The target is the regulatory protein RecX from Flavobacteriales, possibly a single domain of it. The site is a mostly helical surface with a few loop residues, where a hydrophobic patch lies among charged and polar side chains. The binder is a 119-residue nanobody. All structures and binding effects here are computed rather than measured, and may be mistaken.

Target sequence: MKNENFTINEIEQKLKRYCSYQDRCHNEVEKKLKEFDLIEEAKNKILFNLINENYLNESRFSENFVRGKFKIKNWGKIKIVQELKSRNISDINIKRGLMEIDEVEYKNKLENIFIKKLSSLENQSVINKKKKIFSYLSYRGWETNLIYEKINKIQ

Starting nanobody: QVQLVESGGGLVQPGGSLRLSCAASGFSVSDYWMYWVRQAPGKGPEWLSHMSPGSGDTKYTDSVKGRFTISRDNAKNTLYLQMNSLKPDDTAVYYCVALDTSYHPGTYWGQGTQVTVSS

This is the structural model for those sequences.
């Protein structure tokens, strides 16, 4: 349980640190503020201060989210967009985040993931290879037409 | 540019109703976190309600929950606050606030509309 003897200023400093460790979205900050027993006026005052002091920035969150999920988790655009929408990120900021993905890099990453996954399925039938690769890439949010282009080359 | 113009305030008797409007220009109300805030004379601002972008999820402060309803009309690009069961304590200047986190960090405020609840 959280200690309820923190002052409003102490809680705001905690939120500033929370946002400094990693870019956050509005929903994450609201959820973090629920850990404290604050009236809504205090929560919204802290939230407005975070925005006005640029600790909370939706465009920056989206750009870092897209970059991180693409580079580290190997997510395709479909999964990235779904996850941003679930966080109430605006369509404008989703578009800006997606600009962090170079199209040549996108296709190269898919090829590399495909080759690596295919090599792990040695000794399986062609049908099973196609099924497993399709499920693997589709779950990670790669576009169906791009997946189809890759798996159709499996003999 | 971003502009917010509140309207619909006025004098109303206790128990009465008013609907406030906030006409927005320079952006779509569905793209921003939109807030209603009021300020009574000699007091600090009090956050009343907000609506999320896209899905339009709403939240209310306890003092207005059940009496006030936030809504928006995307075709008119307008945010509303329906205020029912008004009390003298609701007397304040009411502001519409947009949180512009897409292009400029910061908060954007209208000029406000006066609501007076008195016999």
């Amino acid at each position: 349980m959280k200690n309820e003897n923190f002052t409003i200023n102490e809680i705001e400093q905690k939120l500033k640190r929370y946002c400094s460790y990693q870019d956050r979205c509005h929903n994450e900050v609201e959820k973090k503020l629920k850990e404290f027993d604050l009236i809504e006026e205090a929560k919204n005052k802290i939230l407005f201060n975070l925005i006005n002091e640029n600790y909370l920035n939706e465009s920056r969150f989206s750009e870092n989210f897209v970059r991180g999920k693409f580079k580290i988790k190997n997510w395709g655009k479909i999964k990235i967009v779904q996850e941003l929408k679930s966080r109430n990120i605006s369509d404008i900021n989703i578009k800006r985040g997606l600009m962090e993905i170079d199209e040549v890099e996108y296709k190269n990453k898919l090829e590399n993931i495909f080759i690596k996954k295919l090599s792990s399925l040695e000794n399986q039938s062609v049908i099973n290879k196609k099924k497993k690769i399709f499920s693997y890439l589709s779950y990670r949010g790669w576009e169906t037409n791009l997946i189809y282009e890759k798996i159709n080359k499996i003999q | 540019q971003v502009q917010l113009v509140e309207s619909g305030g006025g004098l109303v008797q206790p128990g009465g109703s008013l609907r406030l409007s906030c006409a927005a220009s320079g952006f779509s109300v569905s793209d921003y976190w939109m807030y209603w805030v009021r300020q009574a004379p000699g007091k600090g601002p009090e956050w009343l309600s907000h609506m999320s972008p896209g899905s339009g999820d709403t939240k209310y402060t306890d003092s207005v929950k059940g009496r006030f309803t936030i809504s928006r009309d995307n075709a008119k690009n307008t945010l509303y606050l329906q205020m029912n069961s008004l009390k003298p304590d609701d007397t304040a200047v009411y502001y519409c606030v947009a949180l512009d986190t897409s292009y400029h960090p910061g908060t954007y405020w209208g000029q406000g509309t006066q609501v007076t609840v008195s016999s």

Numbering runs sequentially along each chain, with no antibody scheme. In the starting model, the binder's Y35, W47, V97, L99, T107 and W109 gather around target F48, while CDR3 also reaches target E58, S59 and R96. Each design makes one substitution in the incumbent, the best design so far.

The first design is S102R in CDR3, where the serine only grazes target S59, N93 and R96. With S102R, the binder is predicted to bind much less readily. No reliable pose emerges, but I suspect that arginine is too bulky here, and its charge may be unwelcome beside target R96. The starting design remains the incumbent.

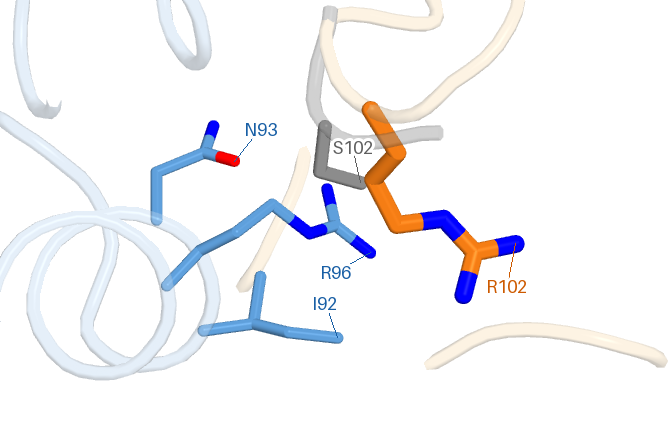
S102R beside target I92, N93 and R96, with the old side chain in gray, the new one in orange and target residues in blue. Throughout, dashed lines are the polar contacts of just the one model drawn; only those that persist from model to model count as bonds in the text.

P105E replaces a CDR3 proline that rests against target N54. Taken on its own, it appears in the model to disfavor binding strongly. The nanobody cannot be placed with confidence. Proline restricts the backbone, so a flexible, charged replacement may cost the loop its shape as well as this contact. Proline stays.

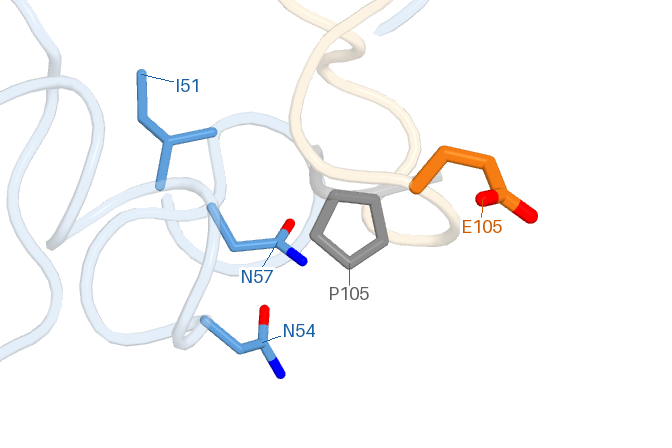
P105E laid onto the earlier design's pose, with target I51, N54 and N57.

In CDR2, S55R changes a serine that makes only glancing contact with target N88. The substitution is predicted to strengthen binding. The arginine hydrogen-bonds to N88, and its length probably lets it bridge a gap that serine could not. S55R is carried forward in the new incumbent.

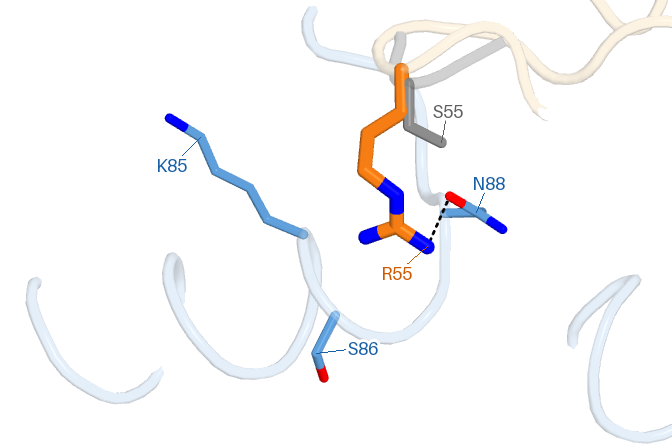
S55R with target K85, S86 and N88.

Y35V alters a CDR1 tyrosine that hydrogen-bonds to target H26 and lies against target F48. Under Y35V, predicted affinity drops sharply. There is no dependable pose to inspect, but valine has neither the ring's reach nor its hydroxyl, so hydrophobicity alone seems insufficient. The incumbent keeps its tyrosine.

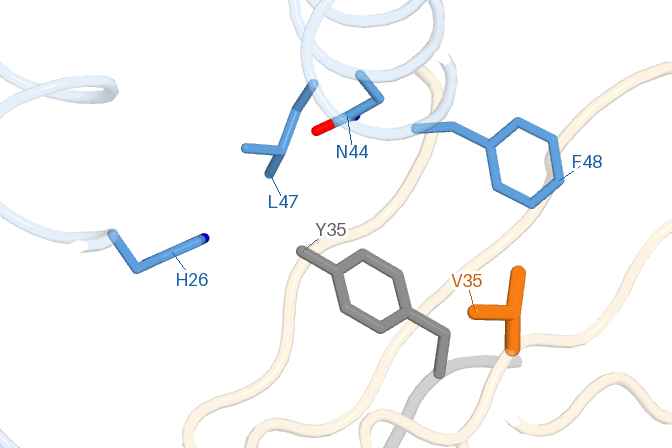
Y35V with target H26, N44, L47 and F48.

Nearby in CDR1, W33L replaces a tryptophan in contact with target H26 and N88. On the prediction, I'd call it a heavy loss for binding. The model settles on no convincing complex. Leucine is presumably too small to span the surface that the broad indole covers, and tryptophan is retained.

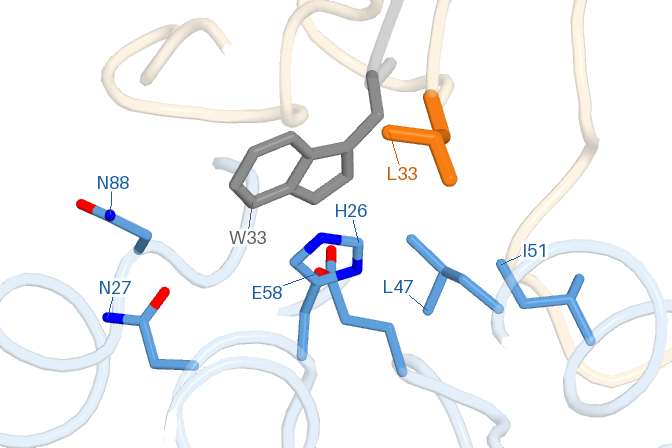
W33L with target H26, L47, I51, E58 and N88.

S102G returns to the CDR3 serine that brushes target S59, N93 and R96. The binder is now expected to bind more readily. The glycine backbone hydrogen-bonds to target N57, and elsewhere binder T101 gains packing against target I51, as does binder T107 against target N52. Together with the arginine result, this suggests a tight spot where removing the side chain lets the loop turn or approach more closely. S102G joins S55R in the incumbent.

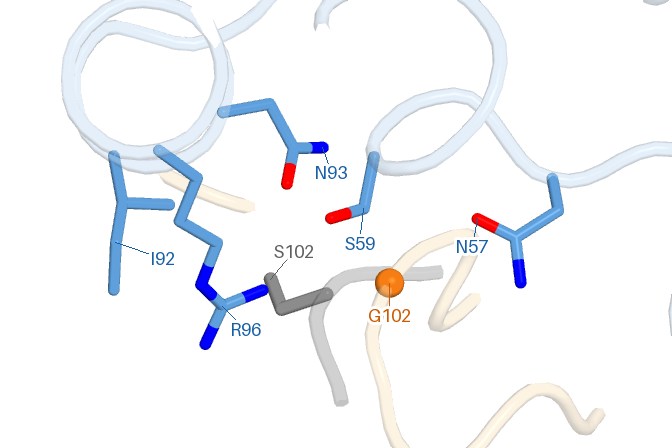
S102G with target N57, S59, I92, N93 and R96.

P105D puts aspartate in place of the CDR3 proline, which now touches both I51 and N54 of the target. By itself, it appears to disfavor binding greatly in the calculation. As with glutamate, no trustworthy pose results. Two acidic replacements cannot tell us whether the trouble is the added charge or the missing ring, and proline is kept.

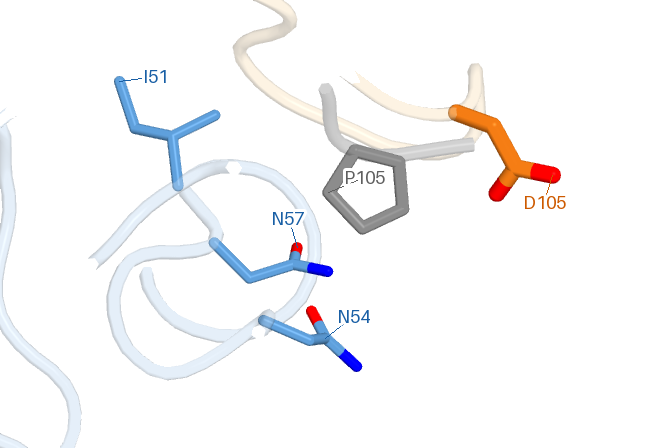
P105D laid onto the earlier design's pose, with target I51, N54 and N57.

Y35D revisits the CDR1 tyrosine, still bonded to target H26 and packed against target F48. This design is predicted to bind far more weakly, and its placement is uncertain. Since a small hydrophobe and a small acid both fare badly, the long aromatic side chain is probably what matters. Burying a carboxylate beside F48 could add a further penalty. The incumbent stands.

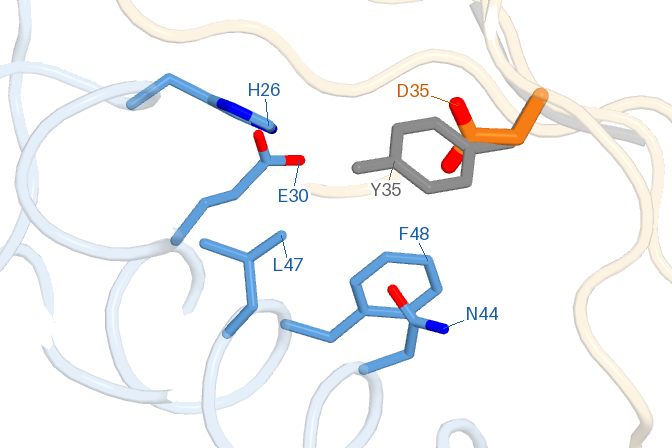
Y35D laid onto the earlier design's pose, with target H26, E30, N44, L47 and F48.

T101A changes a CDR3 threonine that packs against target I51 and E58, hydrogen-bonds to E58, and pairs its backbone with those of target E58 and S59. Computed affinity falls steeply. Alanine keeps only faint contact with E58 and S59, although binder Y103 gains a hydrogen bond to target R96. The likely lesson is that the hydroxyl helps hold this stretch of backbone against the target. The substitution is dropped.

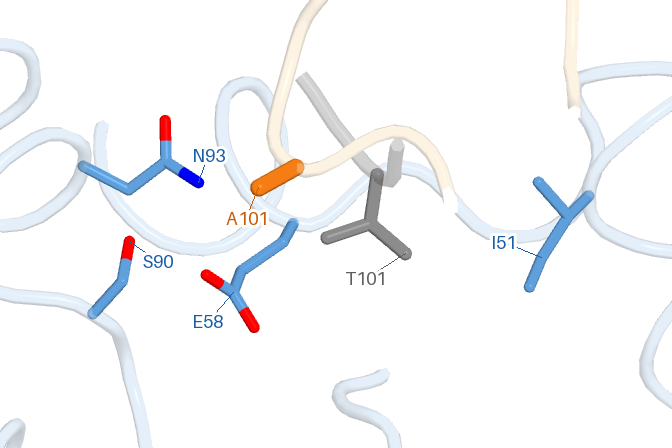
T101A with target I51, E58, S90 and N93.

P53Q replaces a CDR2 proline that sits against target S90. I'd count it a large predicted setback for binding. Glutamine packs against target N88 and hydrogen-bonds to its backbone, binder Y32 picks up target S90 and I92, and binder Y35 bonds to target N44. Meanwhile, binder D31 loses target I92, and binder W33 loses both its bond to target E58 and its contact with N88. This trade does not obviously explain so large a loss, though proline may be shaping CDR2. It stays in the incumbent.

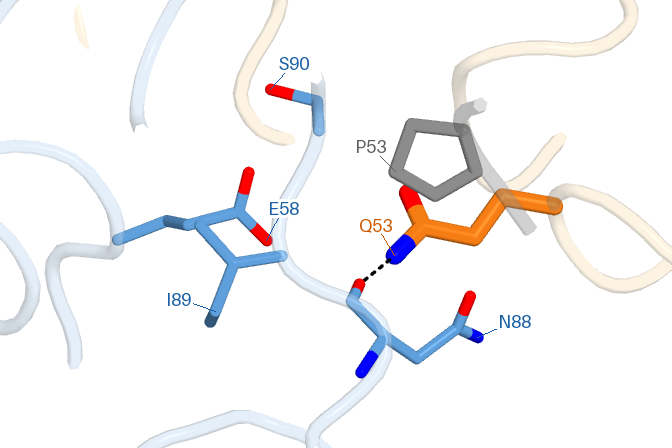
P53Q with target E58, N88, I89 and S90.

D31R reverses the charge of a CDR1 aspartate that leans on target I92. The modelled binder now binds much less readily, with no well-defined pose. One packing contact hardly accounts for that, and either arginine's size or its charge could be responsible. Aspartate is retained.

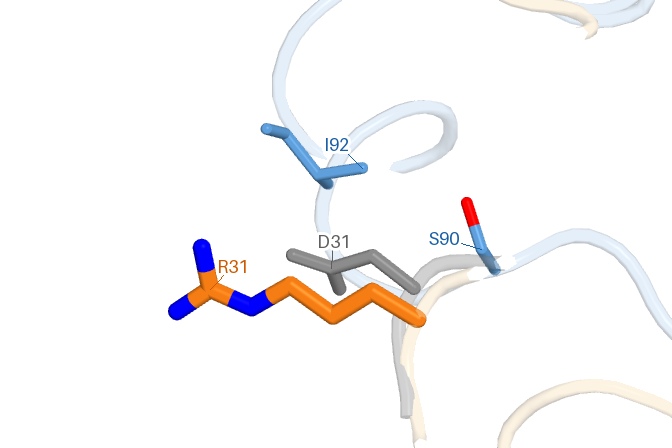
D31R with target S90 and I92.

T101S removes a methyl group from the CDR3 threonine that contacts target I51 and hydrogen-bonds with target E58 and S59. Taken alone, it appears to favor binding in the model. Serine keeps the backbone pairing with S59, gives up I51 and E58, and bonds to target N93 through both backbone and side chain. CDR1 changes partners too: binder W33 trades target E58 and N88 for the hydrophobic L47 and I51, and binder Y35 bonds to the backbone of target N44 instead of to H26. Set beside alanine, serine suggests that the hydroxyl is valuable and the methyl dispensable, though some of the gain may come through CDR1. T101S enters the incumbent alongside S55R and S102G.

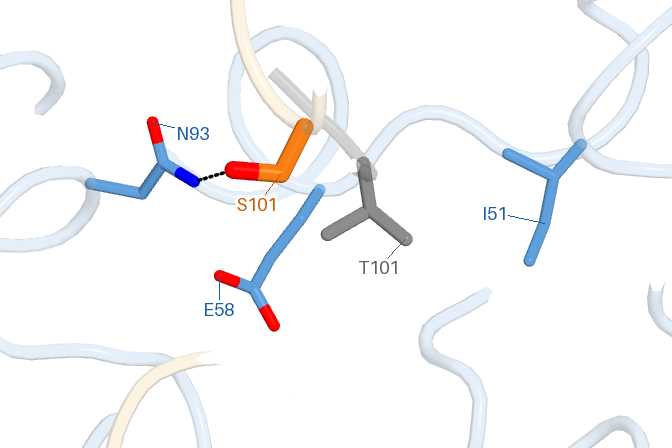
T101S with target I51, E58 and N93.

L99V shortens a CDR3 leucine nestled against target F48, I51 and N52. It is predicted to weaken binding severely, and the complex is no longer modelled with confidence. Valine branches closer to the backbone and probably cannot reach far enough to fill the same space. Leucine stays.

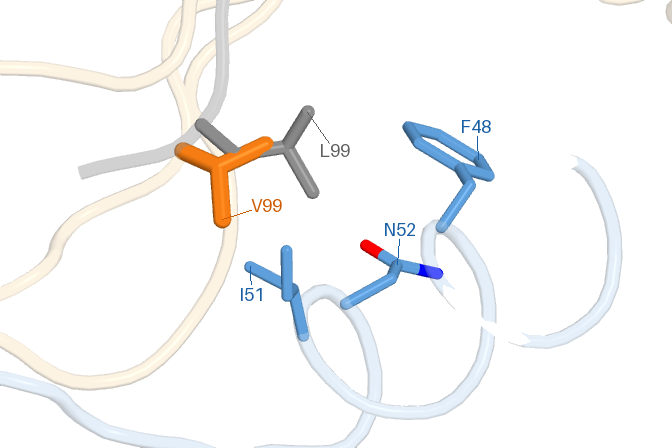
L99V with target F48, I51 and N52.

L99W puts a larger side chain in place of that leucine against target F48, I51 and N52. Under L99W, expected affinity goes down a long way. The pose shifts, with tryptophan touching target H26, I51 and L56 and leaving F48 and N52. Binder W33 moves from target L47 and I51 back to E58 and N88, and binder Y35 returns from the target N44 backbone to H26. With valine apparently too short and tryptophan too large, the position seems to select for fit. The incumbent is unchanged.

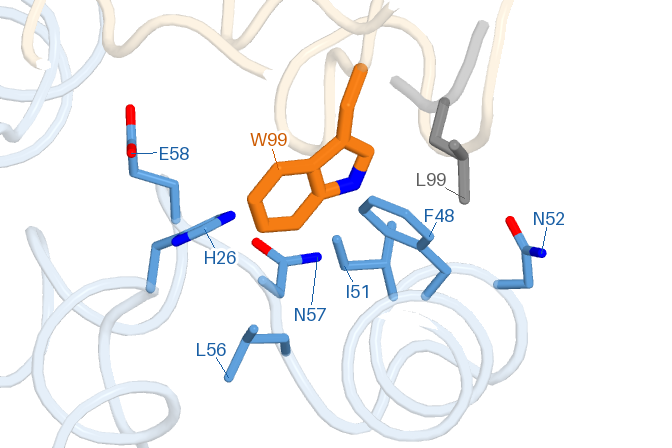
L99W with target H26, F48, I51, N52 and L56.

T107L replaces a CDR3 threonine that hydrogen-bonds to target N52. I'd call this a major loss in predicted binding. Leucine lies against target F48, and the N52 bond is gone. Binder W33 and S52 gain contacts with target N88, but W33 leaves target L47 and I51, and binder Y35 loses its bond to the target N44 backbone. The added hydrophobic contact apparently cannot repay the lost polar anchor and the changes in CDR1. Threonine is kept.

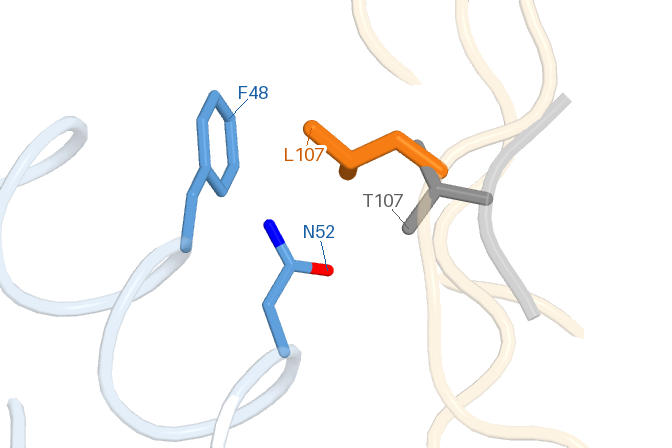
T107L with target F48 and N52, the old binder laid onto the new pose.

The best design overall carries S55R, T101S and S102G. It is predicted to bind far better than the starting nanobody, and its interface is modelled with confidence.

Final nanobody: QVQLVESGGGLVQPGGSLRLSCAASGFSVSDYWMYWVRQAPGKGPEWLSHMSPGRGDTKYTDSVKGRFTISRDNAKNTLYLQMNSLKPDDTAVYYCVALDSGYHPGTYWGQGTQVTVSS

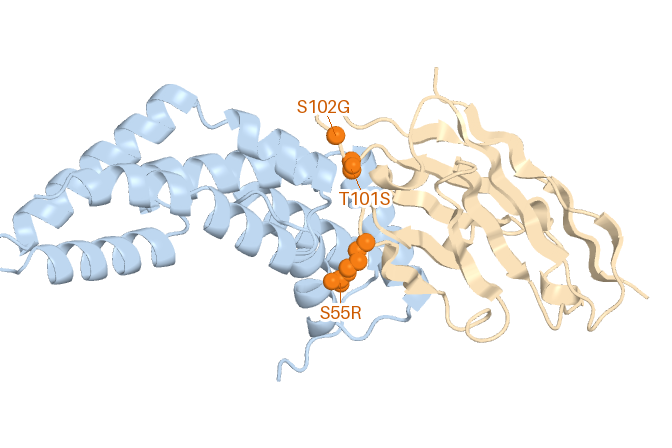
The whole final complex, with the target in pale blue, the binder in pale orange and the side chains that differ from the start as orange spheres.

The predictions favor a binder that covers the target's L47, F48 and I51 with closely fitted side chains: large aromatics at binder positions 33 and 35, and leucine at 99. Binder W47 and V97 also contact F48, and binder Y103 meets target E63 and R96, although none of these three was varied. Around that core, the favored binder residues supply hydrogen bonds. R55 reaches target N88, the small hydroxyl-bearing S101 and T107 engage target N93 and N52 respectively, and G102 offers its backbone to target N57.

On the binder, the predictions argue against shrinking the CDR1 aromatics, resizing L99, removing the hydroxyl at 101 or 107, and placing arginine at 31 or 102. They also favor keeping the prolines at 53 and 105, which touch the target and may hold their loops in shape.